Biochemist: The target is a PqqD family protein from Alphaproteobacteria: MVERSVGPSATVVRNDEVLAAVVDGELVLMSVEQGLYFGLDPIGADIWRRMETAVRVSDLCACLVADYDGDPMQIERDVLDLLGRMADRKLVSVTE

The starting design is an 88-residue minibinder: QKKKYKNIFLQEKEFEIEKTKKRHSAEEIIEVAKNALDFIKEMRRIRRRERREEEEEEEEEEGGDKGRISAEALMQFAEFAAAFVEKN

Modelled complex:
Amino acid sequence: MVERSVGPSATVVRNDEVLAAVVDGELVLMSVEQGLYFGLDPIGADIWRRMETAVRVSDLCACLVADYDGDPMQIERDVLDLLGRMADRKLVSVTE
Amino acid sequence: QKKKYKNIFLQEKEFEIEKTKKRHSAEEIIEVAKNALDFIKEMRRIRRRERREEEEEEEEEEGGDKGRISAEALMQFAEFAAAFVEKN
Repeated sequence: MVERSVGPSATVVRNDEVLAAVVDGELVLMSVEQGLYFGLDPIGADIWRRMETAVRVSDLCACLVADYDGDPMQIERDVLDLLGRMADRKLVSVTE
Repeated sequence: QKKKYKNIFLQEKEFEIEKTKKRHSAEEIIEVAKNALDFIKEMRRIRRRERREEEEEEEEEEGGDKGRISAEALMQFAEFAAAFVEKN
């Protein structure tokens, strides 16, 4: 069974039609098209910043593993999961 | 300098405003900004509860300006709402 939404070889970039505000290190996004707010903690906000320009997912993960003190495999799984959820909500654009 | 990794928290919430309306009143813009601020406050409550960093409650004031959102954040949310309305 294949179940993957965003893989390590993909390239992602944040959707510039999404409105964003940073409050005390946390990120709030508003998608007017979808009628949704999204809230991300400081790690999610950091990931959003790193997607200002297109970035390969594997490179993004490597940067986070280098910058954060945690289990590399957990960080990678969490990033892939986040990006899949963001792609489903059109918060990021994905190029394979 | 490595930052401590915990997990990644993402919360979403629907909001209602008429997306096809050509013009939005000042009241609707303010309501969008207020809803976004309430969403942030709720996110903070949920994360506090999940972390269970409970009980060091006596060190600071209570009910002070702790829950207050900065003027800068309010300005960003106002611009946020204005961009929504900018379609006419």

Structural biologist: All the structures and binding effects here come from computer prediction rather than laboratory measurement.

Biochemist: Does the first round, K2I+E12D+R47K in the binder, gain or lose affinity?

Structural biologist: It is predicted to lose affinity, so the start remains our working design. Originally, K2 lies along target residues A66 to D69, while E12 and R47 form salt bridges with the target's R89 and E26. Shorter side chains might strain those bridges, but the variant has no reliable pose to check.

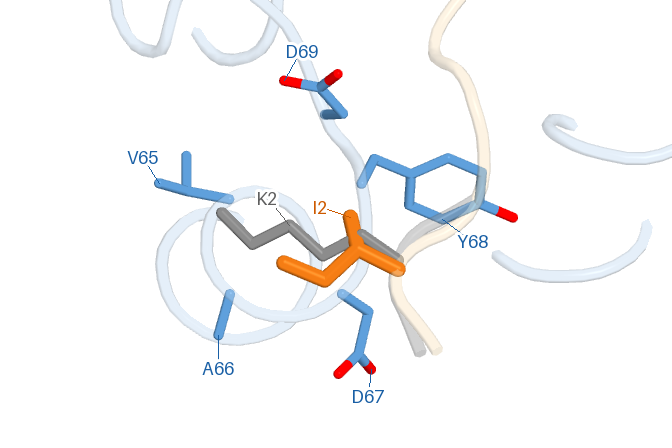
K2I near target D67, Y68 and D69, with the old side chain gray, the new one orange and target residues blue. In every panel, a dashed line is a polar contact in that particular model; the text goes by what most predictions agree on, which may be fewer bonds.

Biochemist: Is K3E+N35L+I40K an improvement over the working design?

Structural biologist: No, it's a large predicted step backward, with no trustworthy pose. Binder K3 normally makes backbone hydrogen bonds to target D67 and D69, N35 touches target Y37, and I40 rests on target V23 and V28. Placing acid beside aspartates, or lysine against valines, could be costly.

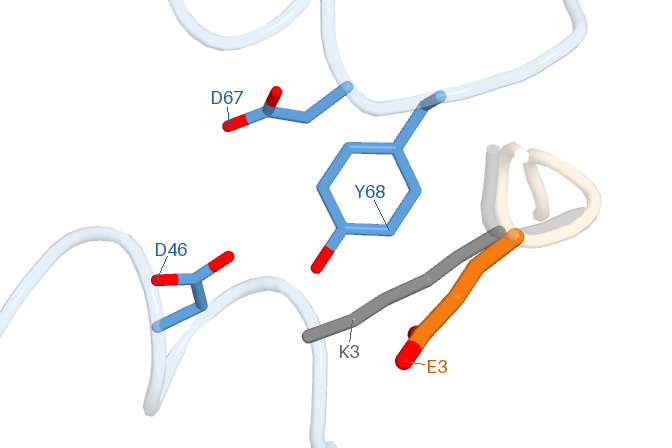
K3E near target D46, D67 and Y68.

Biochemist: Does N35Q+Q76M+F77I undermine what the working design does well?

Structural biologist: No, it keeps pace in the prediction, though a tie isn't carried forward. Q35 still touches target Y37. In the binder's second helix, M76 gains packing against target A21, V23 and V28, while I77 loses phenylalanine's contact with V23. These changes may cancel.

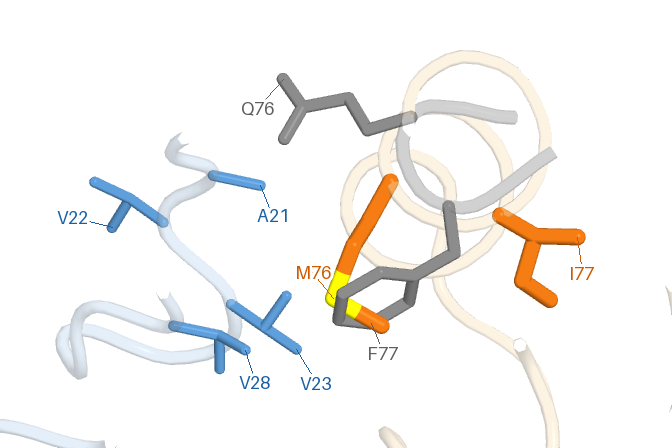
Q76M and F77I beside target A21, V22, V23 and V28.

Biochemist: What is the expected outcome of K2N+A36D+F77Y?

Structural biologist: Binding is likely impaired, and the pose is uncertain. Besides changing K2 again, this adds charge where binder A36 meets target Y37, and a hydroxyl where F77 meets target V23. Both may be unwelcome on largely nonpolar surfaces.

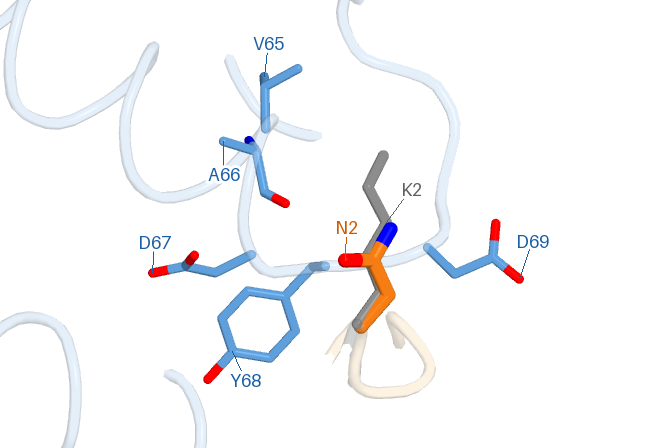
K2N near target A66, D67, Y68 and D69.

Biochemist: Does K3E+Y5K+F9H strengthen binding?

Structural biologist: No, predicted binding gets much weaker, without a dependable pose. Binder Y5 normally nestles among target I43, Y68, Q74 and I75 and hydrogen-bonds to D78, while F9 lies against target D41. Lysine is probably a poor substitute for that tyrosine ring, although all three replacements are suspects.

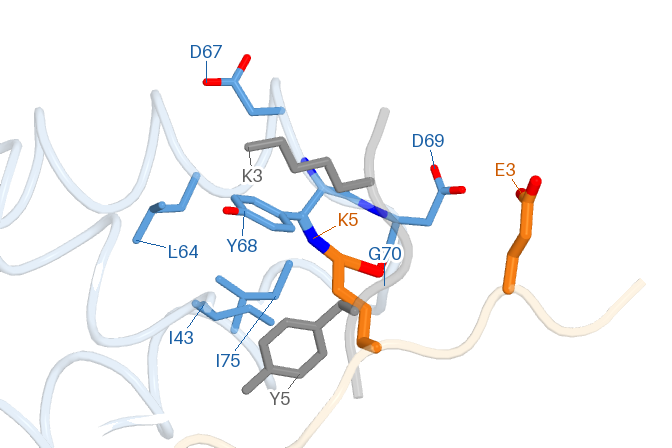
Y5K and K3E near target I43, D67, Y68, D69 and I75.

Biochemist: Tell me whether K3R+K4R+Y5R gains or loses affinity.

Structural biologist: The model has it losing a great deal and cannot place it convincingly. Binder K4 only grazes the target, and positions 3 and 4 stay positive. That makes losing Y5 the likeliest cause, despite nearby target aspartates that might attract arginine.

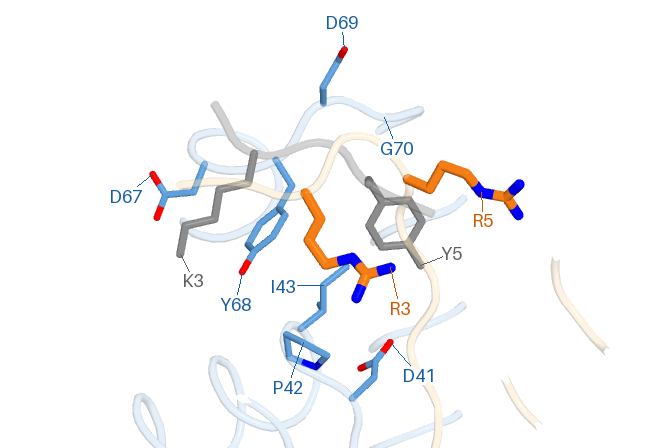
Y5R and K3R near target I43, D67, Y68 and D69.

Biochemist: Is L10Y+N35L+M43N an improvement?

Structural biologist: No, it's predicted to be on par, so we leave it. On the binder's strand, Y10 occupies leucine's pocket among target F38, L40, L82 and R85, without the backbone hydrogen bond to R85. L35 still touches target Y37, and N43 only brushes target G39. The pocket apparently accommodates a ring.

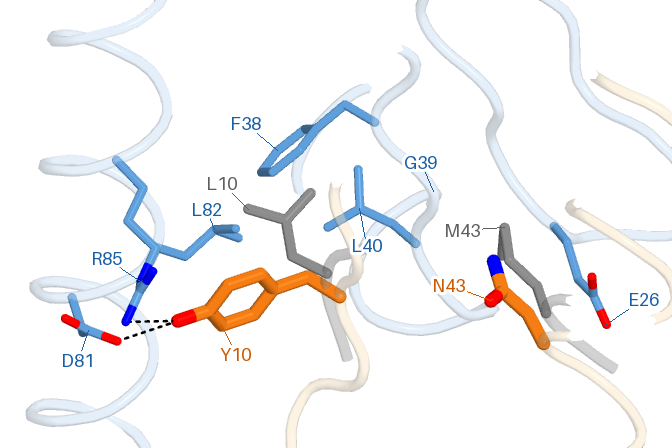
L10Y and M43N with target F38, G39, L40, L82 and R85.

Biochemist: Does Q11V+A36L+I40V undermine the working design?

Structural biologist: No, computed binding keeps pace, and we keep what we had. V11 retains the backbone pairing with target G39, which needs no particular side chain, and adds packing there. L36 touches target Y37 as alanine does, while the shorter V40 loses target V23 and hardly reaches V28.

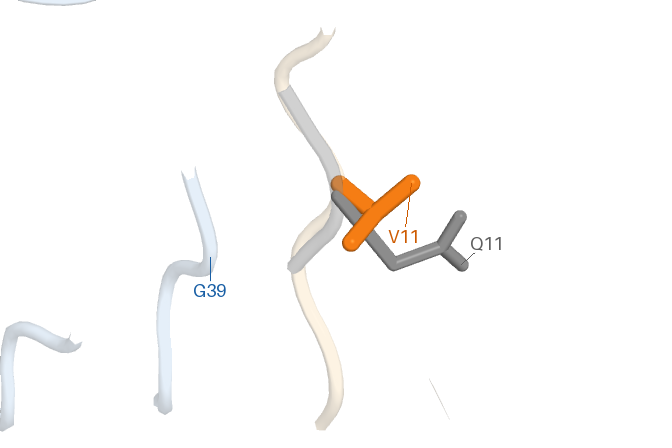
Q11V beside target G39.

Biochemist: What should we expect from L10F+M43L+R44K?

Structural biologist: Likely comparable binding, so the working design stands. F10 reaches target L91 as well as leucine's partners, and L43 preserves the contact with target G39. However, K44 bridges only to target D24, whereas arginine also engages E26, possibly offsetting the fuller pocket.

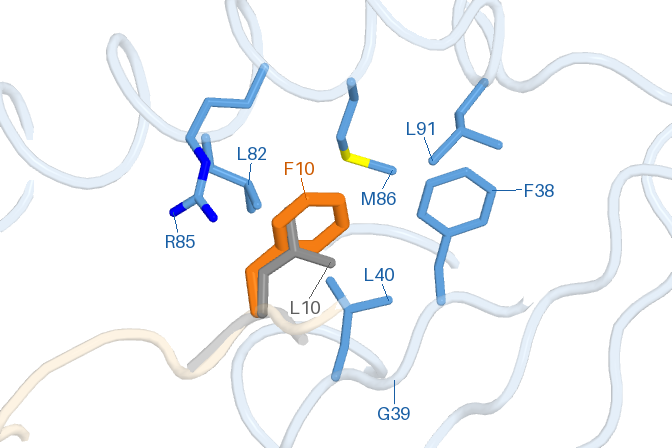
L10F among target F38, L40, L82, R85 and L91.

Biochemist: Does N7Q+L10F+F84P strengthen binding?

Structural biologist: No, predicted binding stays about the same, and we don't adopt it. Position 7 remains peripheral. F10 extends to target M86 and L91, but P84 gives up phenylalanine's contact with target V32. Proline may also disturb the end of the binder's second helix.

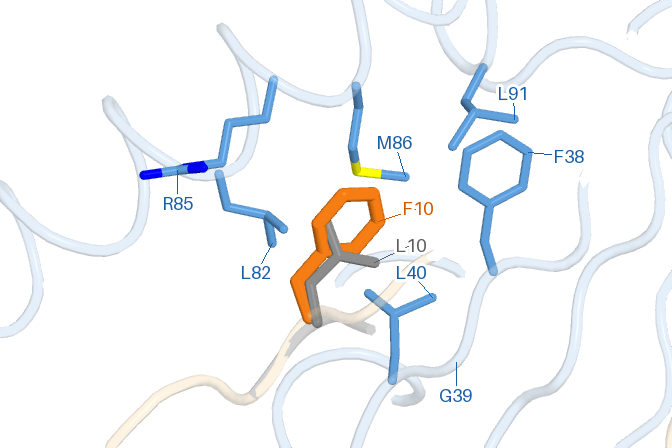
L10F with target F38, L40, L82, M86 and L91.

Biochemist: Does E12Q+A36I+F77A gain or lose affinity?

Structural biologist: It gains a great deal of predicted affinity and becomes the working design. Q12 stays against target F38 but loses the salt bridge to R89. I36 trades alanine's contact with target Y37 for V23 and M30, while A77 largely withdraws from V23. Binder I40 and R44 also gain packing against target E26. Perhaps more bulk at 36 and less at 77 seat the helices better, but no single replacement can take the credit.

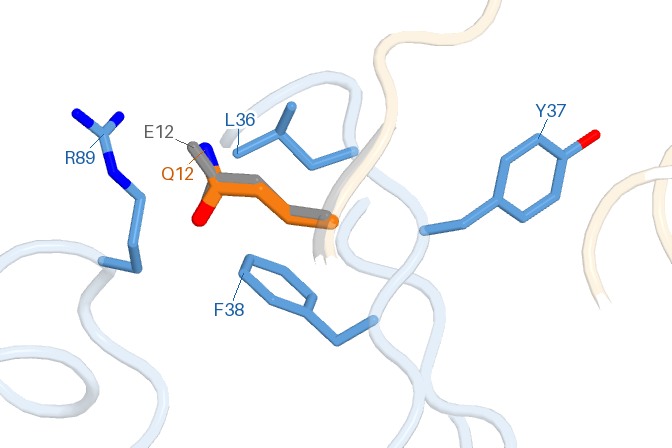
E12Q beside target L36, Y37, F38 and R89.

Biochemist: Is Y5Q+R44K+A77L an improvement over this new working design?

Structural biologist: No, it's a big step backward in the prediction. Q5 retains only target I75, losing tyrosine's packing and its hydrogen bonds to D69 and D78. Binder F9 also loses its hydrogen bonds to target D41, suggesting that the loop loosens. K44 drops the bridge to target E26, and L77 touches target V23. Since R44K appeared in an earlier tie, I suspect Y5Q most.

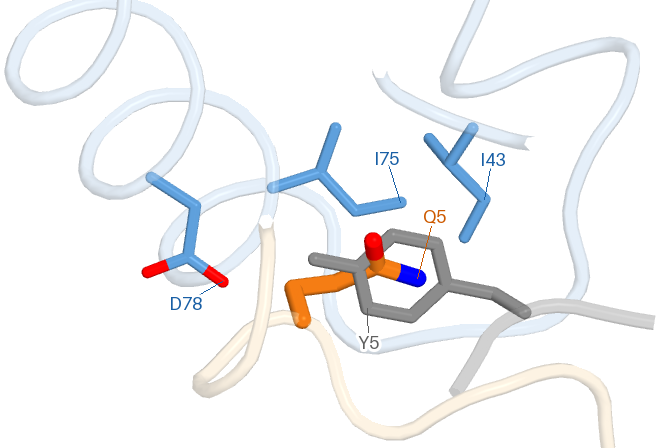
Y5Q near target I43, I75 and D78, with the old binder laid onto the new pose.

Biochemist: Does K3E+L10A+N35F undermine the working design?

Structural biologist: Yes, the prediction says it does. E3 keeps its backbone bonds but loses the salt bridge that K3 makes with target D46 in this working design. F35 still touches target Y37. A10 gains a backbone bond to target R85, yet packs only against F38, abandoning L40, L82 and R85. An underfilled pocket plausibly contributes.

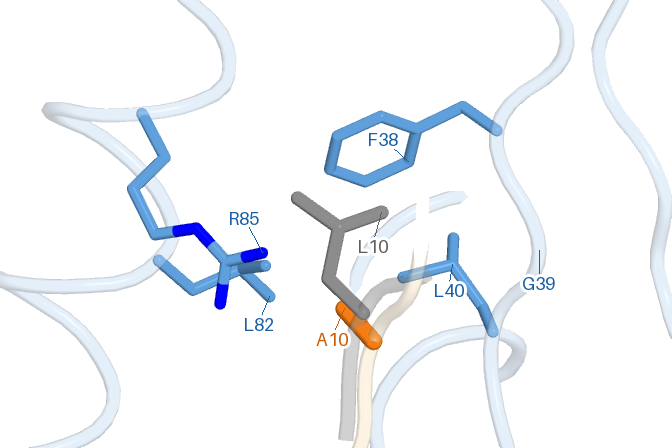
L10A facing target F38, L40, L82 and R85.

Biochemist: What is the expected outcome of L10F+A77I+F80L?

Structural biologist: Binding is likely improved, and this becomes the working design. F10 adds target L91 to leucine's contacts. I77 restores packing on target V23, while L80 releases V23 but keeps L19, A20, A21, V28 and M30. Earlier variants containing F10 or I77 only tied, so the benefit may depend on the combination or the changed background.

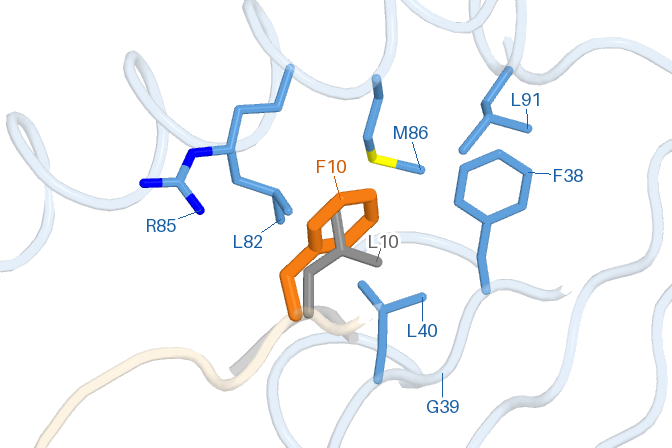
L10F against target F38, L40, L82, R85 and L91.

Biochemist: Does Y5F+F9Y+I40T strengthen binding?

Structural biologist: No, modelled binding gets weaker. F5 keeps most of tyrosine's packing but has no hydroxyl to bond with target D78. Y9 loses the backbone pairing with target D41, and the smaller, more polar T40 only skims target V23 and V28. Any of these losses could matter.

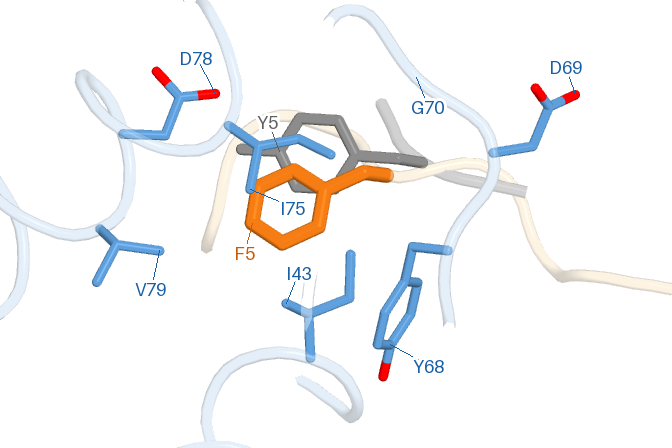
Y5F among target I43, Y68, I75 and D78.

Biochemist: Tell me whether F9Y+R68D+A73L gains or loses affinity.

Structural biologist: It loses heavily in the prediction. Y9 still lies against target D41, but the hydrogen bonds there disappear. Binder R68 only grazes target D24; aspartate at that position makes no lasting contact and might repel it, and binder S70 loses its bond to D24. L73 touches target V23 as alanine does, but may crowd out binder I77, which loses that contact.

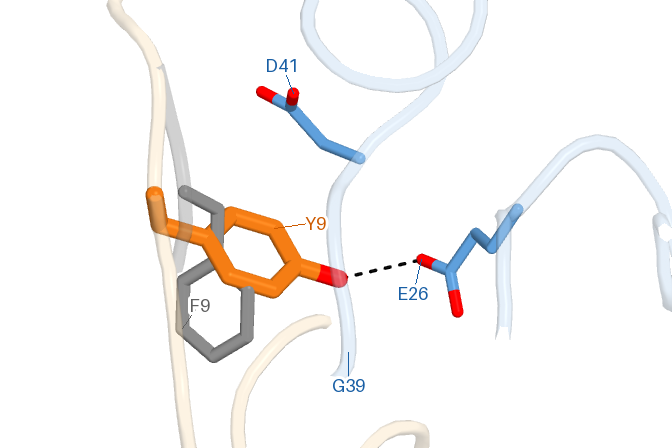
F9Y near target E26, G39 and D41.

Biochemist: Which design comes out best overall?

Structural biologist: The one from round fourteen, carrying L10F+E12Q+A36I+F77I+F80L relative to the start. It is predicted to bind far better than the starting design, with a confidently modelled interface: QKKKYKNIFFQQKEFEIEKTKKRHSAEEIIEVAKNILDFIKEMRRIRRRERREEEEEEEEEEGGDKGRISAEALMQIAELAAAFVEKN

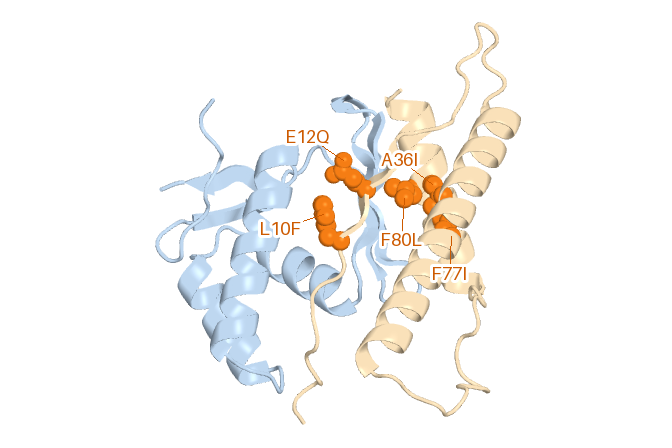
The final complex, with the target pale blue, the binder pale orange and side chains that differ from the start as orange spheres.

Biochemist: So what does this target want from a binder?

Structural biologist: The predictions favor an extended segment whose backbone pairs with target G35, Y37, G39 and D41. Along it, they favor tyrosine at binder position 5, offering both a ring and a hydrogen bond to target D78, phenylalanine at 9, and a large hydrophobic side chain at 10 for the pocket around target F38, L40 and L82. Neutral glutamine serves at 12.

On the helices, they favor aliphatic side chains at 36, 40, 77 and 80, covering the patch around target V23, V28 and M30, with arginines at 44 and 47 facing target D24 and E26. Position 35 seems tolerant.

They argue against replacing binder Y5 or F9, shrinking position 10 to alanine, placing charge at 36 or 40, or putting acids at 3 or 68 near the target's aspartates. Because the replacements always come in groups, each of these preferences is an inference.